# Varying an antibody Fv against a bacterial DsrE family protein

The starting design is an antibody Fv that sits on a bacterial DsrE family protein, its light chain near the target's N-terminus and its heavy chain on a largely nonpolar patch alongside. All structures and binding outcomes here are computed predictions, and none comes from an assay.

Target sequence: MKLGIIIYSDDPETVWNTFRFALKATEEGELVTVFLTGRGVEADTDVLDTGRFEVNELKRRFLAAGGVLLCCGTCSMTLRGKTPVSASKGGLKDMLDIIRDSDRVLTF

Starting design: VH: QVQLVQSGAEVKKPGASVKVSCKAFGYTFANYSMHWVRQAPGQGLEWVGWITNQVGGARYAQKFQGRVTMTRDTSISTAYMELSRLRSDDTAVYYCARSKDPRLLFTLRYWGQGTMVTVSS VL: DIQMTQSPSSVSASVGDRVTIACQASQSISKSVNWYQQRPGKAPQLLIYKASTLQSGVPSRFSGSGSGTDFTLTINSLQPEDFATYYCQQDYRILLTFGGGTKLEIK

Structure prediction before any mutation:
Amino acid sequence: MKLGIIIYSDDPETVWNTFRFALKATEEGELVTVFLTGRGVEADTDVLDTGRFEVNELKRRFLAAGGVLLCCGTCSMTLRGKTPVSASKGGLKDMLDIIRDSDRVLTF
Amino acid sequence: QVQLVQSGAEVKKPGASVKVSCKAFGYTFANYSMHWVRQAPGQGLEWVGWITNQVGGARYAQKFQGRVTMTRDTSISTAYMELSRLRSDDTAVYYCARSKDPRLLFTLRYWGQGTMVTVSS
Amino acid sequence: DIQMTQSPSSVSASVGDRVTIACQASQSISKSVNWYQQRPGKAPQLLIYKASTLQSGVPSRFSGSGSGTDFTLTINSLQPEDFATYYCQQDYRILLTFGGGTKLEIK
């Protein structure tokens, strides 16, 4: 199935578990797109990588397995002055397309 | 206009490798993933695999696993498919195809002209 | 793997006819079906995605329907340029698969 995952949490344990799930779904053959918005754009930085919650490692594995990662450009660059590290730049059109095209949408 | 232009026809012997290129025009190459689809003479379409628009991501159909490598060079807007240990039943036209949308929709909107790969003794 | 079974394998028809092509998935795939047209010696061209949505520039005589396991492509009032091979394709799971194709021939 097509699975859309929207992350606006910056809580390290929440984001870590979300990528654990996204990776598992991708390894099982689901078509998974993760969209980072609001505070969730911090997941594409080293800020959430606390040693205990290795978010960047799960993110790399998710991408290597064929997962798709987007980041809200307004939320990362305009509001926070941060350039996405691994995520493709996206906007509201991309978020709407994820919602339209997914069989399921989850938010975290 | 989106356009995909592939490298020319190849003739190979069994056991060799082939690397087909697909140069993209008319869009931001780094934002879209690329699919590879082949068609043996007189036969249907067969999905070979996919390279994502993101770092290191590639997935291959099971029958090609271990023999195919998909790469890209964003500086020249070019995708590559390399197939090794060729055999006669790898004789086909190989197409590159770009998705319609960059994210959730794996609909093959734009297609290259195809590259004939012939494997014969 | 999701197998896509396409029928018929070929059909003969005349200009002006209505043709229906079927595609059956080996499991429920929601509306995750795309349809392609391939003219001889040419690359495939996208006709329909998400089972029923026409790609921009595709004539309205083409329509798609279905959900779950059973899908159809309908061509109303065939034109000379419609004589081609048609493929369904699932995009519900990675390891995308195509139907075997339906060759539409002039009668």

H: and L: mark the binder's heavy and light chains, each numbered sequentially. Unprefixed residues belong to the target.

Salt bridges join L:Lys50 to Asp101, L:Asp91 to Lys2 and L:Arg93 to Glu30, while L:Tyr92 and L:Ile94 pair their backbones with Met1 and Gly29. In the heavy chain, CDR-H2 rests against Leu63 and Gly66, and CDR-H3 against Leu31 and Leu70.

## H:Gln54Ile + H:Arg59Ser + L:Arg93Asn

H:Gln54 lies against Leu63, and H:Arg59 hydrogen-bonds to the backbone of Thr26 and Ala65. L:Arg93 bonds to the Glu28 backbone, covers Gly29 and pairs with Glu30.

This variant is likely a major setback, so the starting design remains the incumbent, the best so far. The model cannot place the variant reliably, perhaps because serine and asparagine lack the arginines' reach and charge.

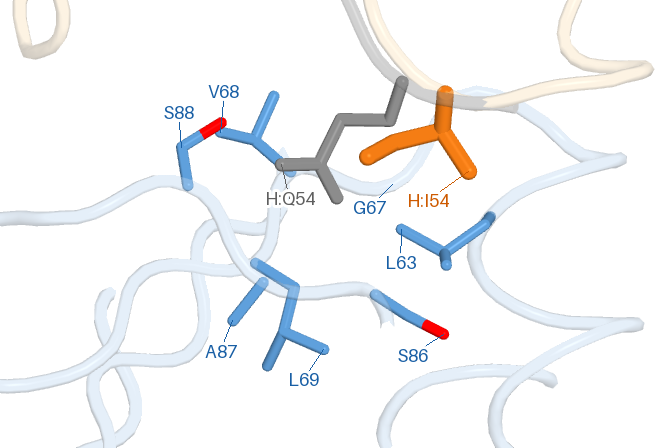
H:Gln54Ile is overlaid on the earlier pose near Leu63, Val68 and Ser88, with the old side chain gray, the new one orange and target residues blue. Dashes in these pictures mark polar contacts in a single prediction; the discussion ignores those that don't recur across predictions.

## H:Ser33Met + H:Val55Tyr + H:Gly57Ala

H:Ser33 has no lasting target contact. In CDR-H2, H:Val55 grazes Leu63 and Ala64, and H:Gly57 grazes Ala64.

In predicted binding, this variant improves on the incumbent and takes its place. H:Tyr55 spreads over Arg60, Leu63 and Ala64, H:Ala57 meets Ala64, and H:Met33 only brushes Gly66. Nearby, H:Trp50 and H:Thr52 gain packing. H:Arg59 loses its bond to Ala65, and L:Tyr92 takes over from L:Ser30 in bonding to Asp103. Fuller coverage of the target helix probably helps, though no replacement is isolated.

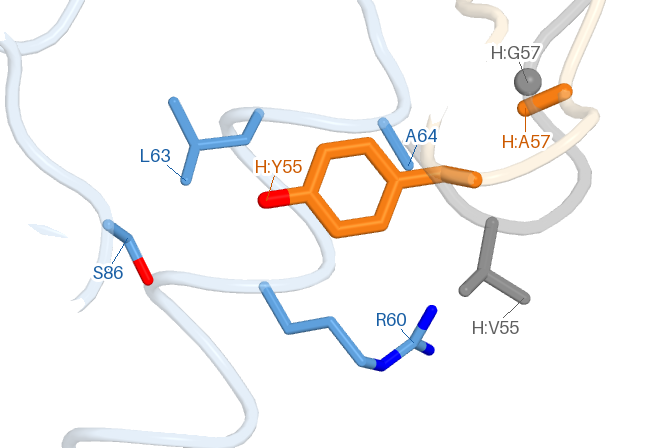
H:Val55Tyr + H:Gly57Ala appear beside Arg60, Leu63 and Ala64, with the old binder overlaid on the new pose.

## H:Thr52Val + H:Tyr55Val + H:Leu104Asn

H:Thr52 rests on Ala64, H:Tyr55 covers the same helix, and H:Leu104 has no steady partner.

With these replacements, predicted binding goes down. H:Val55 keeps only Ala64, H:Val52 skims the helix and H:Asn104 stays unengaged, although H:Pro102 gains contact with Ser88. Losing the ring's broad surface is a plausible cause.

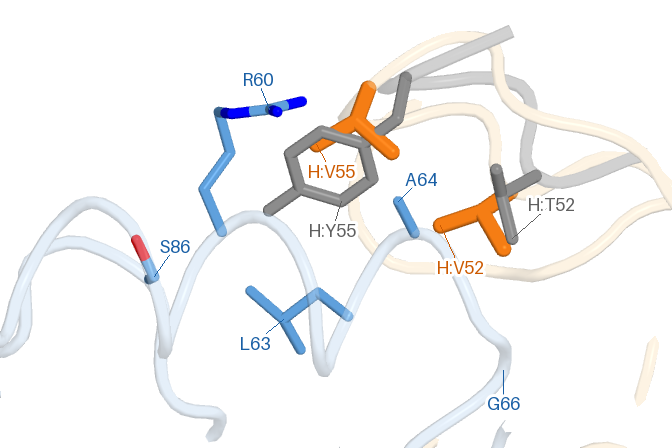
H:Tyr55Val + H:Thr52Val are shown with Arg60, Leu63, Ala64 and Gly66.

## H:Pro102Met + H:Arg103Glu

In CDR-H3, H:Pro102 lightly touches Val68 and Ser88. H:Arg103 lies on Leu70, bonds to the Lys89 backbone and forms a salt bridge with Asp94.

The variant's modelled grip is far looser than before, with no dependable pose. Glutamate may be repelled by Asp94, and removing proline may loosen the loop.

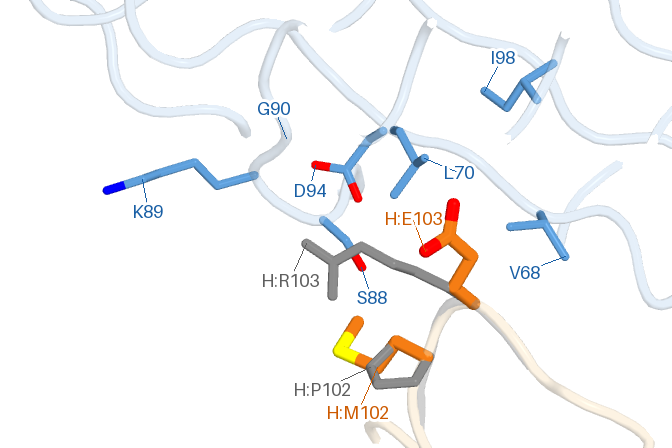
H:Arg103Glu + H:Pro102Met are overlaid on the earlier pose near Val68, Leu70 and Asp94.

## L:Lys50Tyr + L:Tyr92Lys

L:Lys50 in CDR-L2 pairs with Asp101. L:Tyr92 in CDR-L3 lies against Met1 and Asp103, hydrogen-bonding to the latter.

The model expects binding to fall sharply and finds no settled placement. Tyrosine cannot keep the salt bridge, and lysine may be a poor substitute for a flat ring against Met1.

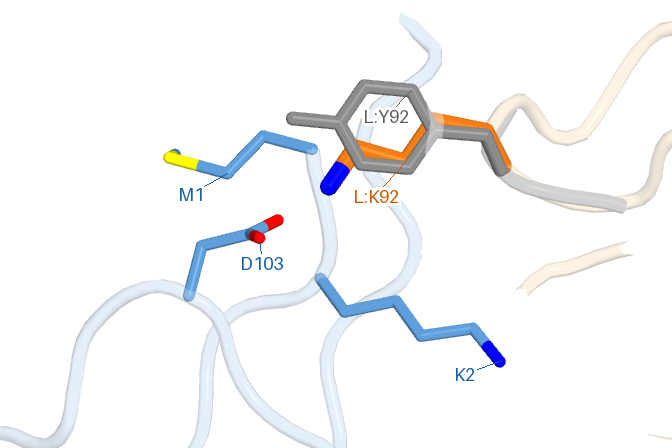
L:Tyr92Lys is overlaid on the earlier pose beside Met1, Lys2 and Asp103.

## H:Tyr55His + L:Ser32Arg + L:Tyr92Glu

H:Tyr55 covers Arg60, Leu63 and Ala64, L:Ser32 hydrogen-bonds to Lys2, and L:Tyr92 contacts Met1 and Asp103.

This combination is likely a large setback. Its pose is uncertain, but repulsion could contribute, since arginine would lie near Lys2 and glutamate near Asp103.

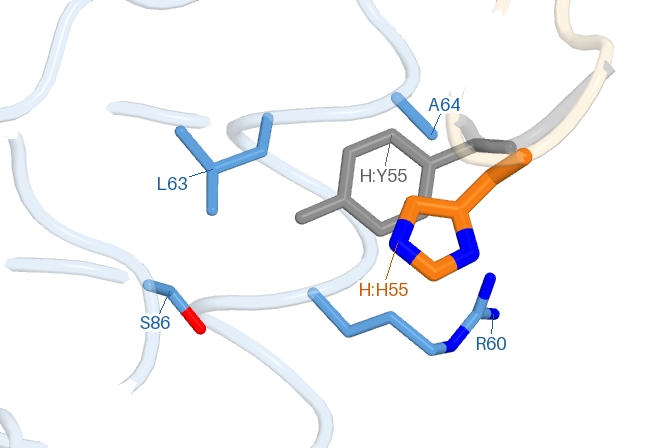
H:Tyr55His is overlaid on the earlier pose near Arg60, Leu63 and Ala64.

## H:Thr52Phe + H:Arg59Tyr

H:Thr52 sits against Ala64, while H:Arg59 now only grazes Thr26 and Glu27.

In predicted binding, this pair is a long step backward from the incumbent. No reliable pose emerges. The modest old contacts do not explain so large a loss, though the new rings may crowd the interface.

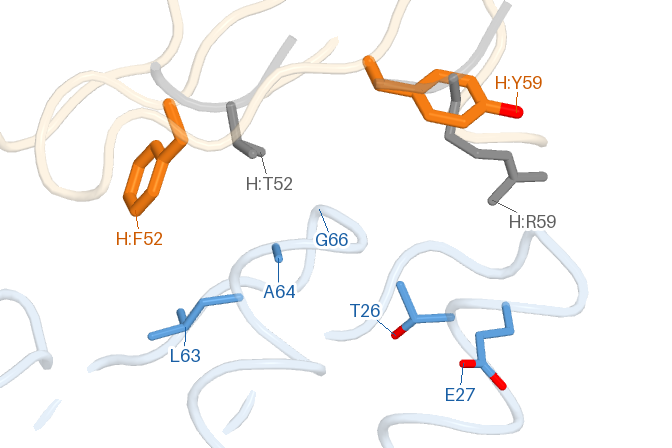
H:Thr52Phe + H:Arg59Tyr are shown with Thr26, Glu27, Leu63 and Ala64.

## H:Arg59His + L:Tyr92Asn + L:Arg93His

H:Arg59 brushes Thr26 and Glu27, L:Tyr92 meets Met1 and Asp103, and L:Arg93 holds the stretch from Glu28 to Glu30.

Make these replacements and computed binding drops steeply, leaving the pose unresolved. Histidine is shorter than arginine and mostly neutral, so the Glu30 salt bridge probably disappears along with the tyrosine's packing.

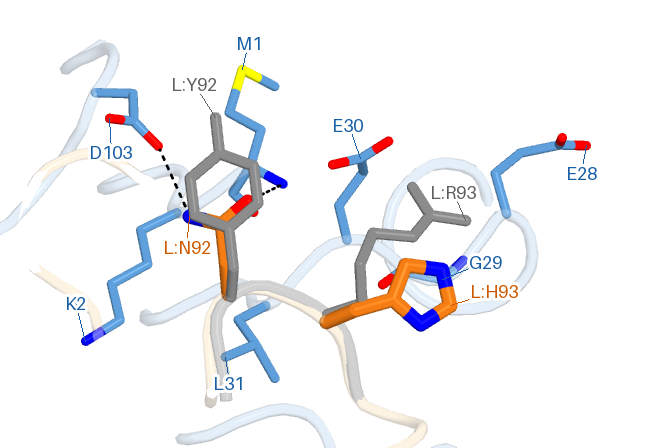
L:Tyr92Asn + L:Arg93His are shown with Met1, Glu28, Glu30 and Asp103.

## H:Trp50Tyr + L:Arg93Leu

H:Trp50 lies over Ala65 and Gly66 at the helix end, and L:Arg93 engages Glu28, Gly29 and Glu30.

This variant's predicted grip is much looser than before, and its placement is unclear. Leucine's side chain offers neither charge nor hydrogen bonds, while tyrosine may cover less of the helix end than tryptophan.

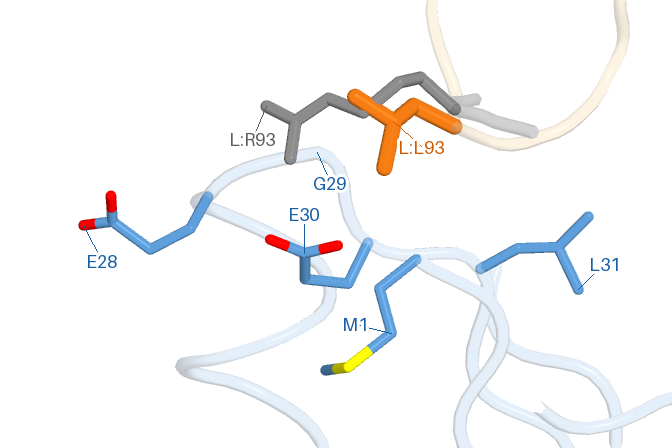
L:Arg93Leu is overlaid on the earlier pose beside Glu28, Gly29 and Glu30.

## H:Tyr55Val + H:Arg59Asn + L:Arg93Tyr

H:Tyr55 covers the helix around Leu63, H:Arg59 skims Thr26 and Glu27, and L:Arg93 bonds to Glu28 and Glu30.

Here the model expects binding to fall a long way, and it cannot position the Fv with confidence. Reduced helix coverage may compound the loss of charge pairing.

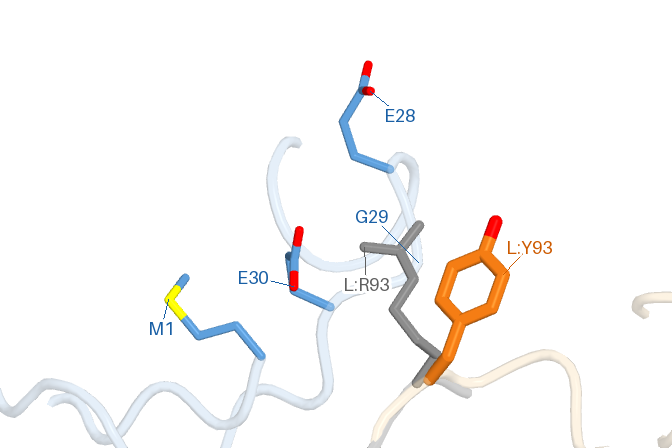
L:Arg93Tyr is overlaid on the earlier pose near Met1, Glu28, Gly29 and Glu30.

## H:Trp50Tyr + L:Tyr92His + L:Arg93Tyr

H:Trp50 contacts Ala65 and Gly66, L:Tyr92 contacts Met1 and Asp103, and L:Arg93 spans Glu28 to Glu30.

The set is likely a severe setback, and it yields no trustworthy pose. Every new side chain is aromatic, which suggests that rings alone cannot stand in for the original shapes and charge.

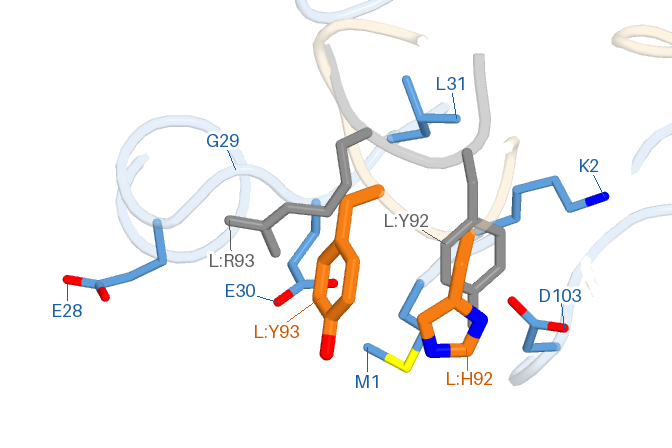
L:Tyr92His + L:Arg93Tyr are shown with Met1, Glu28, Glu30 and Asp103.

## H:Phe106Leu + L:Ile94Val

Both old residues press against Leu31. L:Ile94 also touches Thr26 and Gly29 and pairs with the Gly29 backbone.

In predicted binding, this pair is an improvement and becomes the incumbent. Both smaller side chains still meet Leu31, and L:Val94 keeps Gly29 but leaves Thr26. The pose shifts: H:Gln54 gains a hydrogen bond to Ser88, and the H:Arg103 backbone gains one to Thr33. Packing is lost between H:Trp50 and Ala65, H:Thr52 and Ala64, and H:Leu105 and Val68, while H:Asp101 approaches the target's like-charged Asp101. Less bulk may let the Fv settle more favorably despite these costs, but neither replacement can be credited alone.

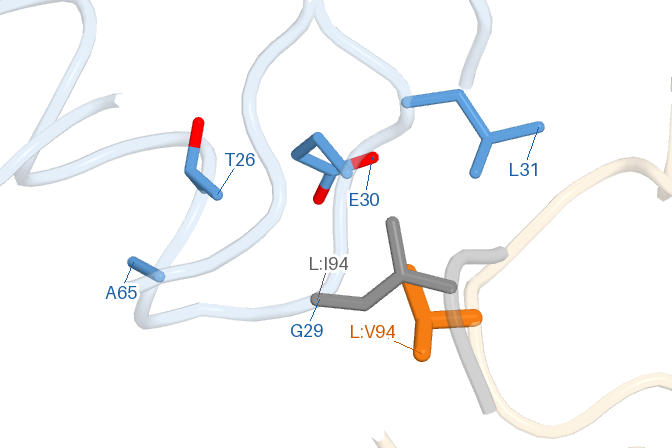
L:Ile94Val is shown with Thr26, Gly29 and Leu31.

## H:Arg103Asn + H:Leu106Val + L:Arg93Asn

H:Arg103 now bonds to Thr33, lies along Leu70 and Ile98, and forms salt bridges with Asp94 and Asp97. H:Leu106 meets Leu31, and L:Arg93 still pairs with Glu30.

With these replacements, expected binding goes far down and no clear pose remains. Removing positive charge at both acidic patches is a likely cause, and valine may also fall short of Leu31.

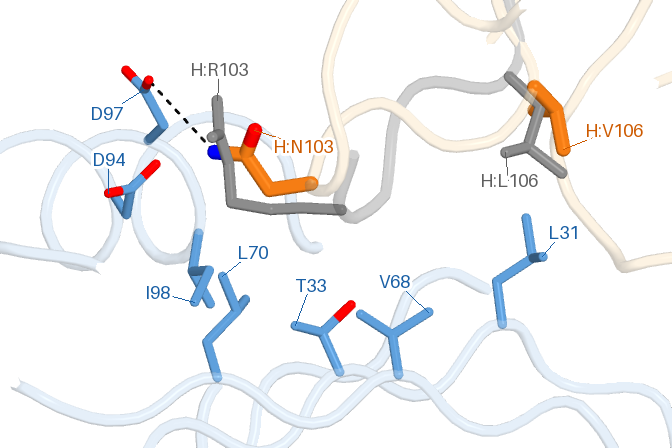
H:Arg103Asn + H:Leu106Val are shown with Leu31, Leu70, Asp94 and Asp97.

## H:Thr52Val + H:Pro102Lys + L:Tyr92Val

H:Thr52 just reaches Gly66, and H:Pro102 grazes Val68. L:Tyr92 rests on Met1 and pairs with its backbone.

The variant's computed grip is far looser than before, with the binder's position in doubt. Valine may cover Met1 poorly, and exchanging proline for lysine could reshape CDR-H3.

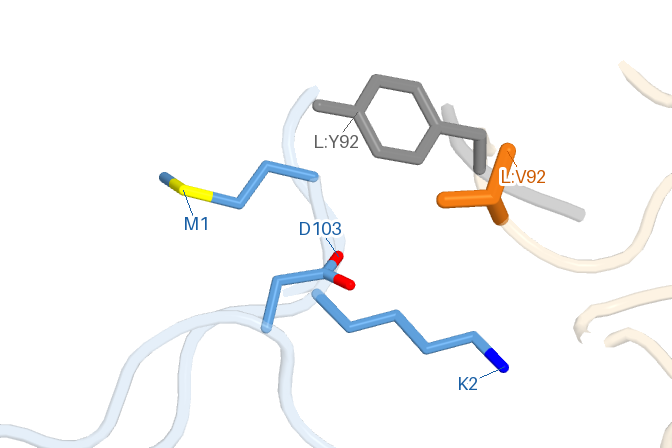
L:Tyr92Val is shown with Met1, Lys2 and Asp103.

## H:Arg103Val + H:Leu105Ser + L:Arg93Ile

H:Arg103 pairs with Asp94 and Asp97, H:Leu105 leans on the target's Asp101, and L:Arg93 pairs with Glu30.

The model expects binding to fall heavily and offers no firm pose. Valine and isoleucine cannot form the arginines' salt bridges, which may explain the loss, and serine offers less packing surface than leucine.

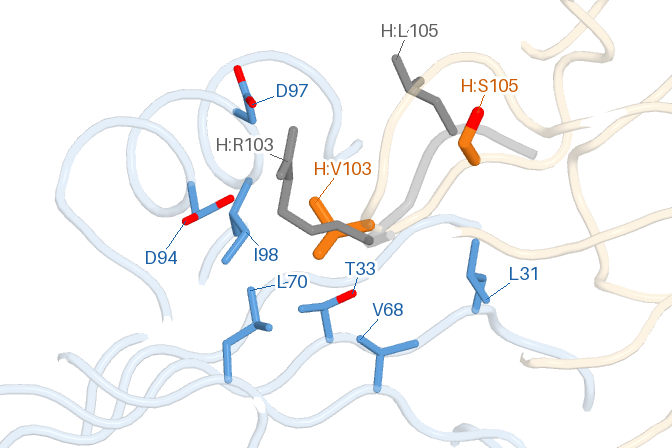
H:Arg103Val + H:Leu105Ser are shown with Leu70, Asp94, Asp97 and Ile98.

## H:Met33Pro + H:Tyr55Val + L:Val94Ile

H:Met33 brushes Gly66 and Val68, H:Tyr55 covers Leu63 and Ala64, and L:Val94 holds Gly29 and Leu31.

This variant is likely a setback. H:Pro33 makes no lasting contact, H:Val55 retains only Leu63, and L:Ile94 keeps valine's partners. H:Gln54 gains contact with Leu63 and Leu69, and the like-charged aspartates separate, but H:Arg103 loses its Thr33 bond and H:Leu104 leaves Lys2. Thinner helix coverage and a less well seated CDR-H3 may outweigh the gains.

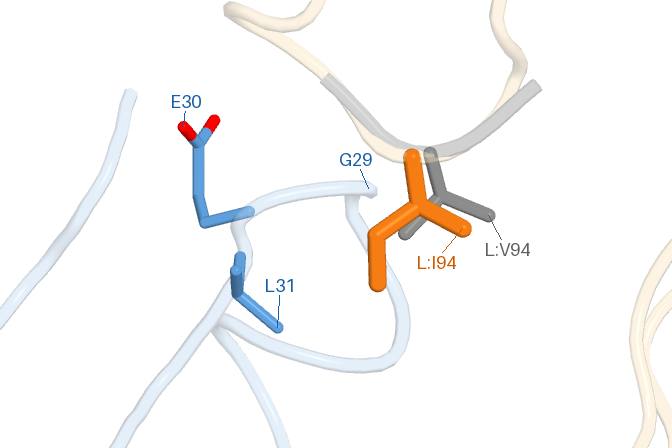
L:Val94Ile is shown with Gly29, Glu30 and Leu31.

## The overall best design

The final incumbent carries H:Ser33Met + H:Val55Tyr + H:Gly57Ala + H:Phe106Leu + L:Ile94Val. It is predicted to bind better than the starting design, with moderate confidence in the modelled interface.

Final sequence: VH: QVQLVQSGAEVKKPGASVKVSCKAFGYTFANYMMHWVRQAPGQGLEWVGWITNQYGAARYAQKFQGRVTMTRDTSISTAYMELSRLRSDDTAVYYCARSKDPRLLLTLRYWGQGTMVTVSS VL: DIQMTQSPSSVSASVGDRVTIACQASQSISKSVNWYQQRPGKAPQLLIYKASTLQSGVPSRFSGSGSGTDFTLTINSLQPEDFATYYCQQDYRVLLTFGGGTKLEIK

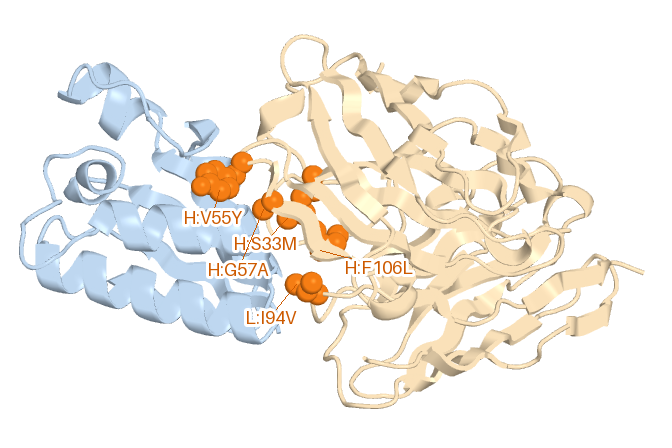
The final complex shows the target in pale blue and the binder in pale orange, with side chains that differ from the start as orange spheres.

## What the predictions favor

Every variant combines replacements, so preferences at single positions are inferences.

The predictions favor long, positive side chains facing the target's acidic patches: H:Arg103 at Asp94 and Asp97, L:Arg93 at Glu30 and, on thinner evidence, L:Lys50 at Asp101. At the target's N-terminus they favor L:Tyr92 against Met1, beside the unvaried pairing of L:Asp91 with Lys2. Every variant that replaces H:Arg103, L:Tyr92 or L:Arg93 is predicted to bind far worse.

On nonpolar surfaces, size appears to matter. The helix at Leu63 and Ala64 suits a broad ring at H:55 and a small methyl group at H:57. Leu31 suits moderate aliphatic side chains, H:Leu106 and L:Val94, with H:Leu104 lying alongside against Leu31, Thr33 and Ile98.

The predictions argue against removing the anchoring charges, shrinking H:Tyr55 to valine, or putting rings at H:52 and H:59 together. They favor keeping the salt bridges and backbone pairings while adjusting the packing around them.